Stepwise changes to a minibinder against a COQ10 START domain protein

The target was the coenzyme Q-binding protein COQ10 START domain-containing protein from Enterobacteriaceae.

Target sequence: MYVIFKPIQNRIDMAYIKYFISVPYSVEQMFNLVNDINSYTKFLPGCNVSKILEKNNNELIAEMNIVSNGIVRSLITHNFFINNKSISILLVKGPFKSFYGYWEFIPITSTVSRIEYSSHYEFKSIFIEKIFNHIFKNKYKNIITAFISRAHVIYGTYRIL

Starting binder sequence: MSEQERIILESVEDMVDYYNEHIVNRDDDDDDDDEYKEDALKDLKYGLDYVLELYIQYLKENQ

Predicted starting complex, target first:
């Protein structure tokens, strides 16, 4: 598993994150896992509310609560997706001045895929940025592990017997 | 000292230092001083509101 952090400093407050991983699951399996917003509370650390507010063929609006160090922060996202290929995420409400996220699902074989995530964002305040970075230092590994562990629970069990 | 106490304390110290540097002890008189200070105070306000939320939750967890 490889996670690549690529901070881009075009402005002092802008951050860019990119990571990728290859998994023994199809793009359909992994896309369905990531796009199943209602299930996030079952496995994502710090997520105690996650629900779809509205959904169309290619779009959804979701609400999530992120709990870190006892703080509950509500996020509202507007997601655009192409089935089995990509998910674009805009933040409608949250601690960011601007935010854009992007998932890409790349087939390697019919049963192996490469998952890429990238985002760039700017916080409303340098103090919020500092606290967020301190709180979430190394916690992204827990999130990645949670998605992989969830994939093993859902898809690995069916393969064993 | 807990990790939450440490985050809160360091954040308060940073905001006080920033206020002193950019509001109180800004020594250059330039043409956009009011706009600069307004932006700095807005940044401090967002930061203070967030740190206050952290502190309130810390107290709830440690009652």
């Amino acid at each position: 598993m490889y996670v690549i952090f690529k901070p881009i400093q075009n402005r002092i407050d802008m951050a860019y994150i990119k990571y990728f991983i290859s998994v023994p699951y199809s793009v359909e399996q992994m896309f369905n896992l990531v796009n199943d917003i209602n299930s996030y509370t079952k496995f994502l650390p710090g997520c105690n509310v996650s629900k779809i507010l509205e959904k169309n063929n290619n779009e959804l609006i979701a609400e999530m609560n992120i709990v870190s160090n006892g703080i509950v922060r509500s996020l509202i996202t507007h997601n655009f997706f192409i089935n089995n290929k990509s998910i674009s995420i805009l933040l409608v409400k949250g601690p960011f001045k601007s935010f854009y996220g992007y998932w890409e699902f790349i087939p390697i074989t019919s049963t192996v895929s490469r998952i890429e995530y990238s985002s760039h964002y700017e916080f409303k305040s340098i103090f919020i940025e500092k606290i967020f970075n301190h709180i979430f230092k190394n916690k992204y590994k827990n999130i990645i592990t949670a998605f992989i562990s969830r994939a093993h629970v859902i898809y690995g069990t069916y393969r064993i017997l | 000292m807990s990790e939450q106490e440490r985050i809160i304390l360091e954040s308060v110290e940073d905001m006080v230092d920033y206020y002193n540097e950019h509001i109180v002890n800004r020594d250059d008189d330039d043409d956009d001083d009011d706009e600069y200070k307004e932006d700095a105070l807005k940044d401090l306000k967002y930061g203070l509101d967030y740190v206050l939320e952290l502190y309130i939750q810390y107290l709830k967890e440690n009652q």

Every structure and effect on binding reported here was computed, not measured.

1. The first mutant carried D43->Q in the binder's second helix. D43 had hydrogen-bonded to target S125 through both backbone and side chain, and to the backbone of target I126. The change was expected to enhance affinity, and this mutant became the parent for further changes. Q43 lost the side-chain bond to target S125 but kept the others. A longer, uncharged side chain may have met the target backbone more comfortably.

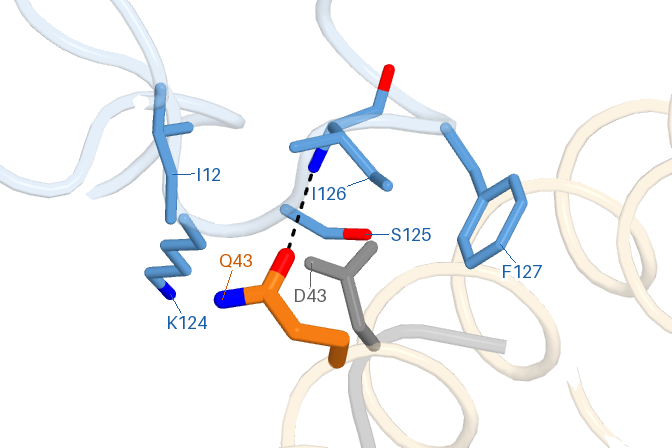
D43->Q, with the old side chain gray, the new one orange, and target residues including S125, I126 and F127 blue. These views use one predicted model apiece and draw its polar contacts as dashes; a bond that most other predictions lack is treated as absent in the text.

2. Y46->D replaced a binder tyrosine that lay against target K124. The modelled interaction was essentially unchanged, and the parent was kept. The binder shifted, but D46 still touched the lysine, suggesting that the ring was dispensable and that an opposite charge added little.

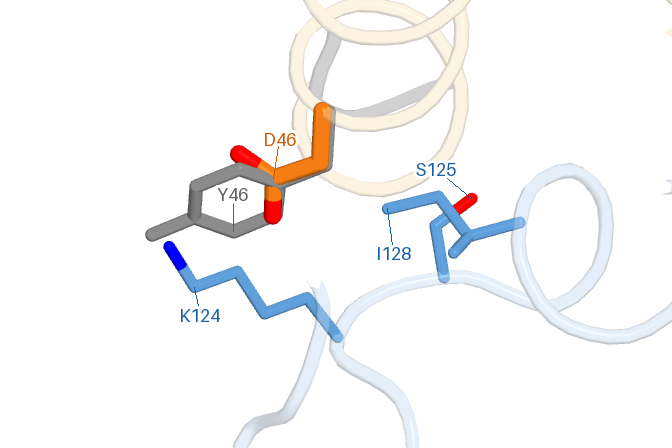
Y46->D beside target K124, S125 and I128.

3. This mutant combined Q43->N, Y46->N, V51->Q and E61->R. Binder Q43 had bonded to target S125 and I126, and Y46 had touched target K124; V51 had only grazed target I131, and E61 target G70 and V72. The mutant greatly underperformed in silico and was dropped. It could not be placed reliably on the target, leaving the cause open. Shortening residue 43 or putting a polar group near target I131 may have contributed.

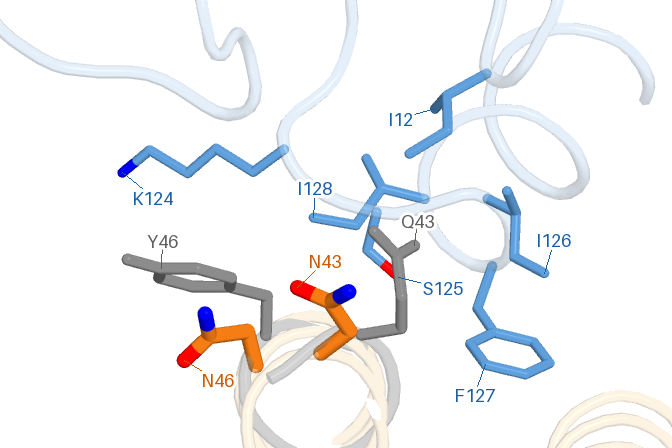
Q43->N and Y46->N laid onto the parent's pose, near target K124, S125 and I126.

4. E3->D, Q4->H, M15->L and Q43->S were made together. Binder E3 had hydrogen-bonded to target H134, Q4 had touched target N69, G70 and I71, M15 had met target F127, and Q43 had bonded to target S125 and I126. Predicted affinity held level, so the parent stayed. S43 gave up the hydrogen bonds and, like L15, rested on target F127, while D3 touched target N69. New bonds from H4 to the target G70 backbone and from binder E10 to target H134 may have offset the losses.

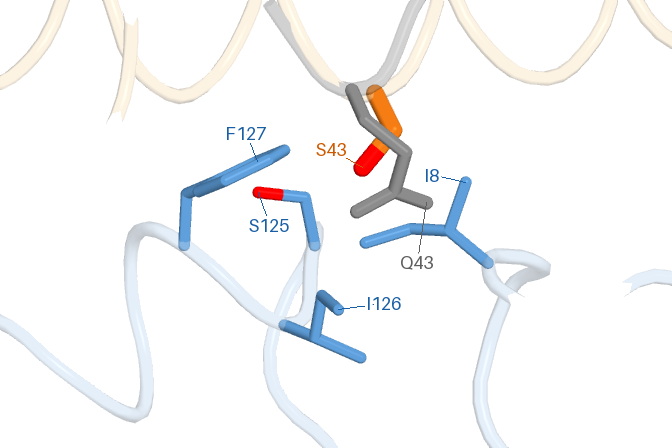
Q43->S near target S125, I126 and F127, with the parent laid onto the new pose.

5. Y18->H and L54->V altered both binder helices. Y18 had rested on target I126 and F127, and L54 on target I71 and I131. By the model, the mutant was less likely to bind, and it was set aside. No dependable arrangement emerged. Both replacements offered less nonpolar surface to hydrophobic partners, a plausible cost that could not be assigned to either alone.

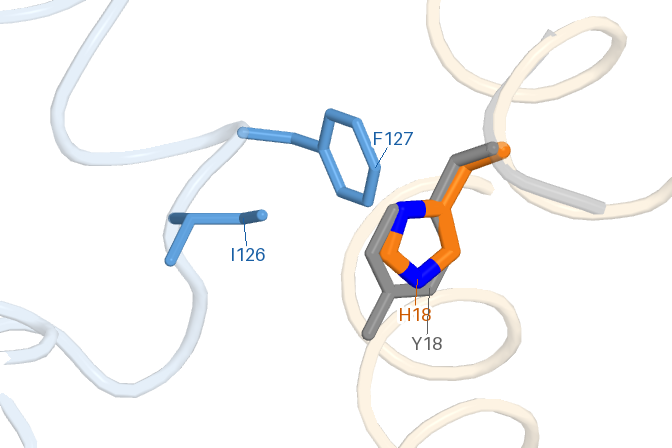
Y18->H laid onto the parent's pose, beside target I126 and F127.

6. The next changes were Q4->I, R26->Y and D39->Y. Binder Q4 had lain against target N69, G70 and I71, whereas R26 and D39 had no lasting target contact. The modelled interaction got stronger, and all three were carried forward. I4 touched target N69, I71 and I135; binder E53 gained a salt bridge to target R73, and Q57 a bond to the target V72 backbone. Neither tyrosine engaged the target steadily, so hydrophobic packing by I4 was the likeliest explanation, though it was not tested alone.

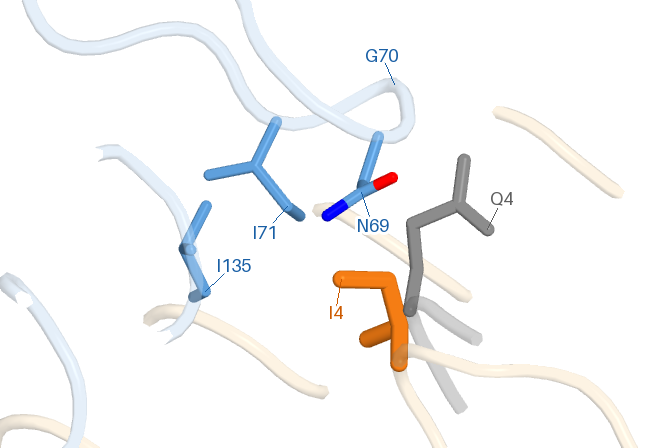
Q4->I among target N69, G70, I71 and I135.

7. I7->P was paired with Y50->R. Binder I7 had contacted target H134, and Y50 had spanned target R73, I128 and I131. The pair was expected to reduce affinity sharply and was discarded. The model gave no trustworthy complex. Proline could have disrupted the first helix, and arginine would have brought positive charge to a hydrophobic patch next to target R73.

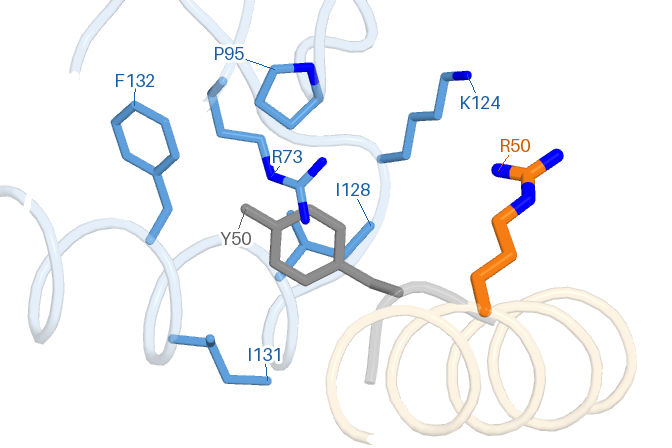
Y50->R laid onto the parent's pose, near target R73, I128 and I131.

8. This mutant carried Y18->W, Q43->F, Y50->S and Q57->W. Binder Y18 had touched target I126 and F127, Q43 target S125 through F127, Y50 target R73, I128 and I131, and Q57 target I71 and V72. It was far less likely to bind, by the model, and the parent remained. Its placement was uncertain. Possible causes included crowding by the new rings, lost hydrogen bonds and the removal of the ring at position 50.

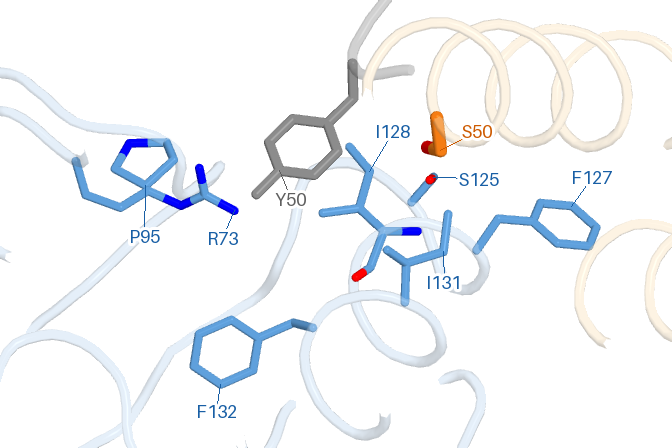
Y50->S near target R73, I128 and I131.

9. M15->L, Y50->F and Q57->E were tested together. Binder M15 had touched target F127, Y50 had covered target R73, I128 and I131, and Q57 had met target I71 and bonded to the V72 backbone. The mutant underperformed in silico and was not kept. Those contacts all survived, but target R73 now formed its salt bridge with binder E57 instead of E53. That exchange may have been unfavorable, although no single change was isolated.

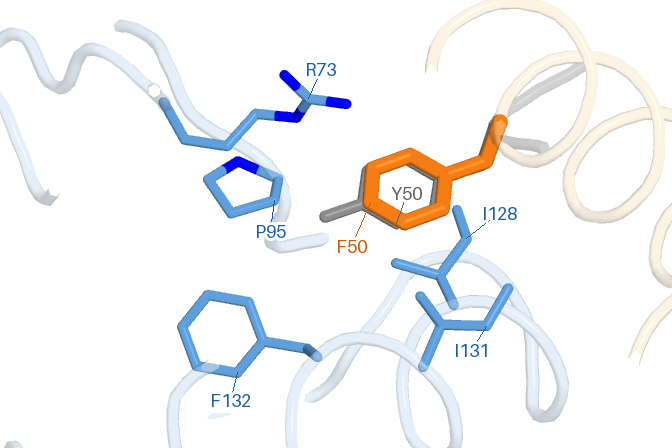
Y50->F beside target R73, I128 and I131.

10. L54->E replaced a binder leucine in light contact with target I71, R73, I131 and I135. The change was expected to hurt and was rejected. E54 formed a salt bridge with target R73, while binder Q57 lost its bond to target V72 and I4 its contact with target N69. The ion pair probably did not repay the cost of placing a charge among isoleucines.

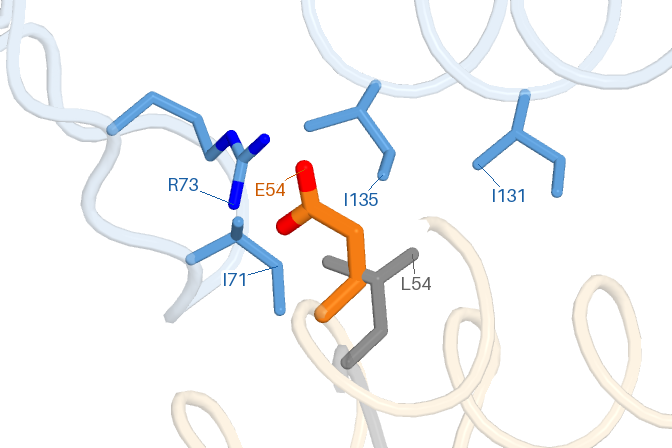
L54->E among target I71, R73, I131 and I135.

11. Q43->S was combined with E61->T. Binder Q43 had bonded to target S125 and I126 and leaned on target F127; E61 had only brushed target G70. The modelled interaction got weaker, and the parent stood. T61 gained a hydrogen bond to the target G70 backbone, but S43 scarcely reached the target. Serine was probably too short to keep glutamine's bonds, which it had also lost in mutant 4.

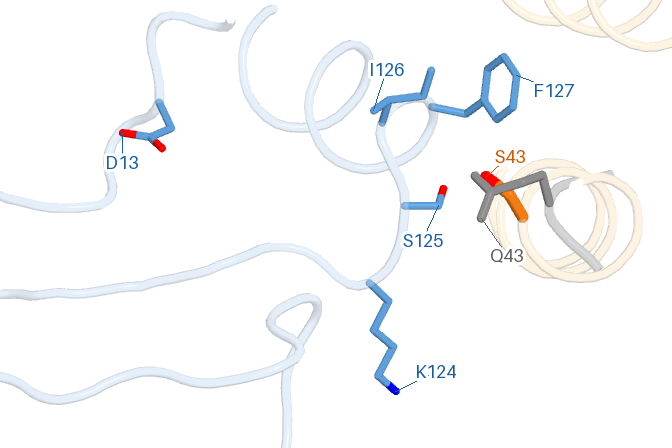
Q43->S beside target S125, I126 and F127.

12. Y18->M exchanged the binder ring that sat on target I126 and F127 for a flexible side chain. This single change was expected to reduce affinity greatly and was abandoned. M18 still met target F127 and touched target F5, but no longer packed against target I126. The broad face of tyrosine apparently covered this hydrophobic patch in a way methionine could not.

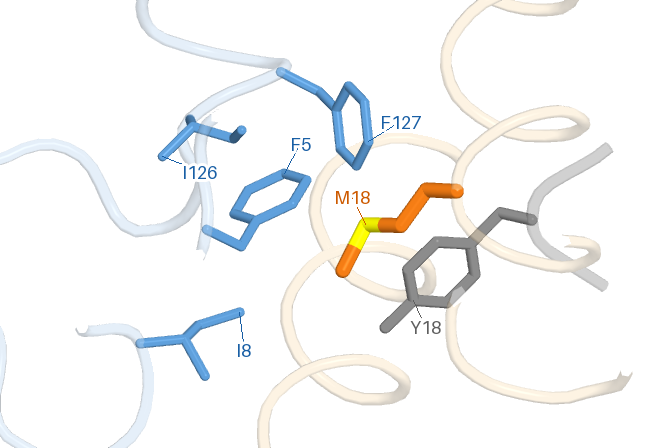
Y18->M with target F5, I8, I126 and F127.

13. This mutant carried L54->I and E61->N. Binder L54 had sat loosely against target I71, R73, I131 and I135, and E61 had just reached target G70. It outperformed the parent in silico and replaced it. I54 packed against target I71, R73 and I135, N61 bonded to the target G70 backbone, and binder V51 settled against target I131. Isoleucine's branching may have fitted better, and the new bond may have helped, but their shares were not separable.

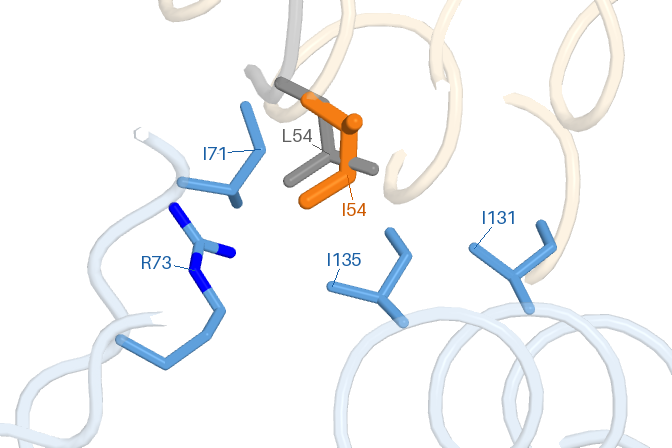
L54->I among target I71, R73, I131 and I135.

14. S11->Q was made with Y36->N. Binder S11 had contacted target I131, and Y36 had skimmed target I8. The model rated the mutant less likely to bind, so neither change was kept. Q11 touched target F127, K130 and I131, while N36 made no stable target contact. These contacts did not readily explain the decline.

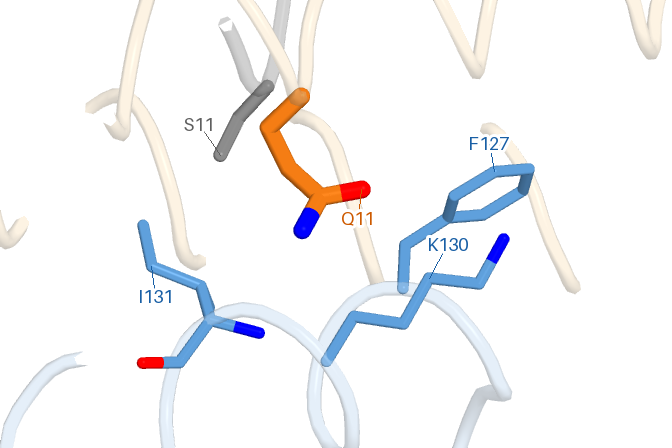
S11->Q beside target F127, K130 and I131.

15. E3->P, Y18->E, L44->F and E53->N came next. Binder E3 had grazed target N69, Y18 had covered target I126 and F127, L44 had met target F127, and E53 had paired with target R73. The set was expected to hurt severely and was dropped. No reliable binding geometry was found. Losing Y18 was a likely contributor, given mutant 12, though the loss of the charge at 53 or the other changes could also have mattered.

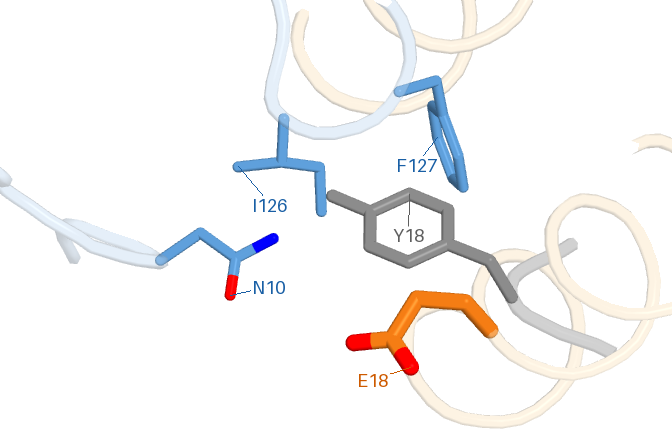
Y18->E laid onto the parent's pose, near target N10, I126 and F127.

16. Y46->D, Y50->F, V51->A and I56->L all fell in the binder's second helix. Y46 had touched target K124, Y50 target R73, I128 and I131, and V51 target I131; I56 had no persistent target partner. The modelled interaction got stronger, making this the new parent. F50 kept target I128 and I131, D46 and A51 made only marginal contact, and L56 stayed clear. Binder I7 regained its contact with target I131, perhaps because alanine left more room, but the source of the gain remained uncertain.

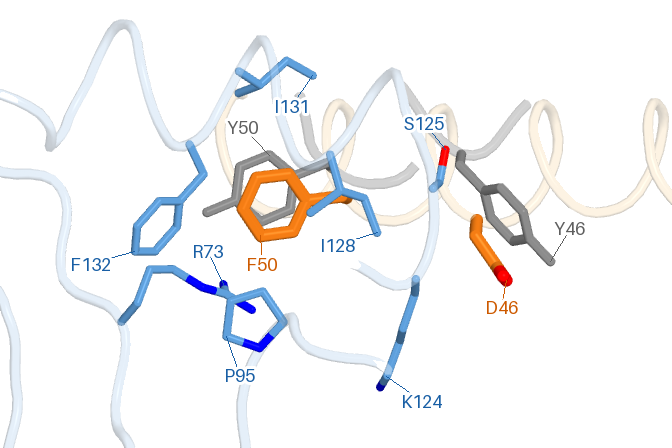
Y50->F and Y46->D near target R73, K124, I128 and I131.

17. L44->R replaced a binder leucine that pressed on target F127. The change was expected to reduce affinity, and leucine was retained. R44 made only glancing contact with the ring, suggesting that a long, charged side chain was a poor substitute for compact nonpolar packing.

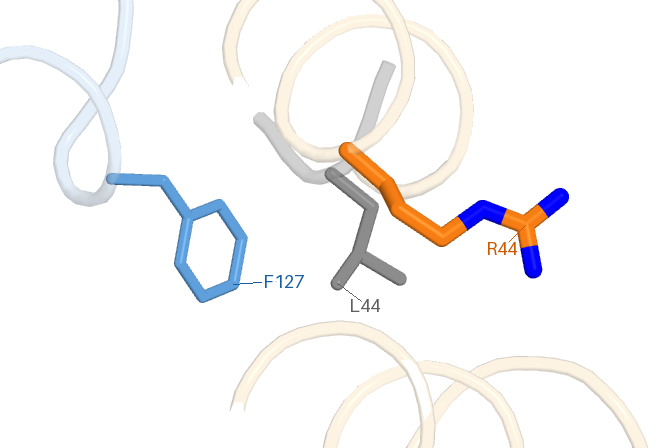
L44->R beside target F127.

18. This mutant combined I4->V, Y36->F, I54->L and Q57->I. Binder I4 and I54 had both touched target I71 and I135, Q57 had bonded to the target V72 backbone, and Y36 had no steady partner. It underperformed by a wide margin in silico and was not adopted. V4 and L54 no longer packed against target I135, and I57 lost the hydrogen bond. Together these losses probably outweighed new contacts, including F36 with target K6 and binder Y58 with target I71.

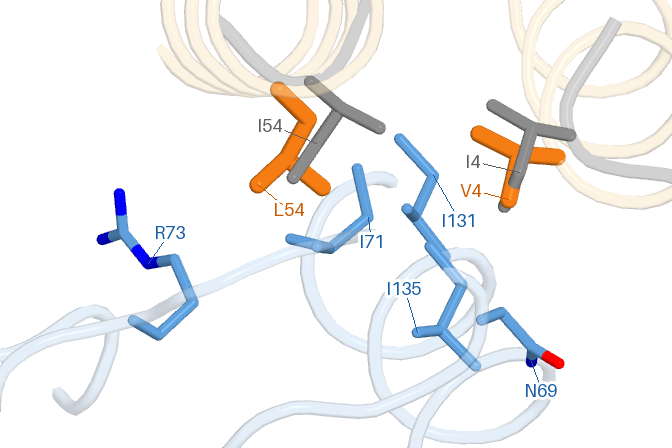
I54->L and I4->V near target N69, I71, R73 and I135.

Mutant 16 was the best design overall and far outperformed the starting binder in silico. It carried Q4->I, R26->Y, D39->Y, D43->Q, Y46->D, Y50->F, V51->A, L54->I, I56->L and E61->N, and its interface was predicted with confidence.

Final binder sequence: MSEIERIILESVEDMVDYYNEHIVNYDDDDDDDDEYKEYALKQLKDGLDFALEIYLQYLKNNQ

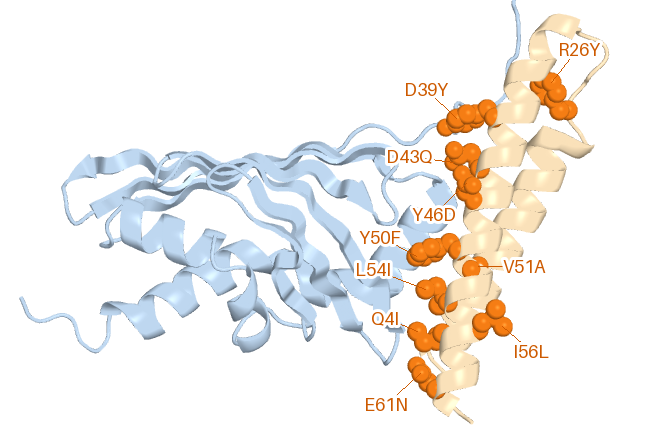
The final complex, with the target pale blue, the binder pale orange and side chains that differ from the start as orange spheres.

The predictions favored a binder that covered the target's hydrophobic residues with closely fitting, largely nonpolar side chains. Tyrosine at binder position 18, on target I126 and F127, had the clearest support, with binder M15 and L44 also enclosing target F127. Binder F50 covered target I128 and I131, the small S11 sat against target I131, and isoleucines at 4, 7 and 54 converged on target I135.

Around this core, the favored design used amides to reach the target backbone: Q43 to target K124 and I126, Q57 to target V72, and N61 to target G70. Binder D14 and E53 paired with target K130 and R73, respectively, while position 46 needed no ring. The predictions argued against giving up Y18 or placing a charge at 44 or 54. Less directly, they disfavored shortening Q43, replacing the ring at 50 with a polar side chain, removing the hydrogen bond at 57, or introducing proline into the first helix.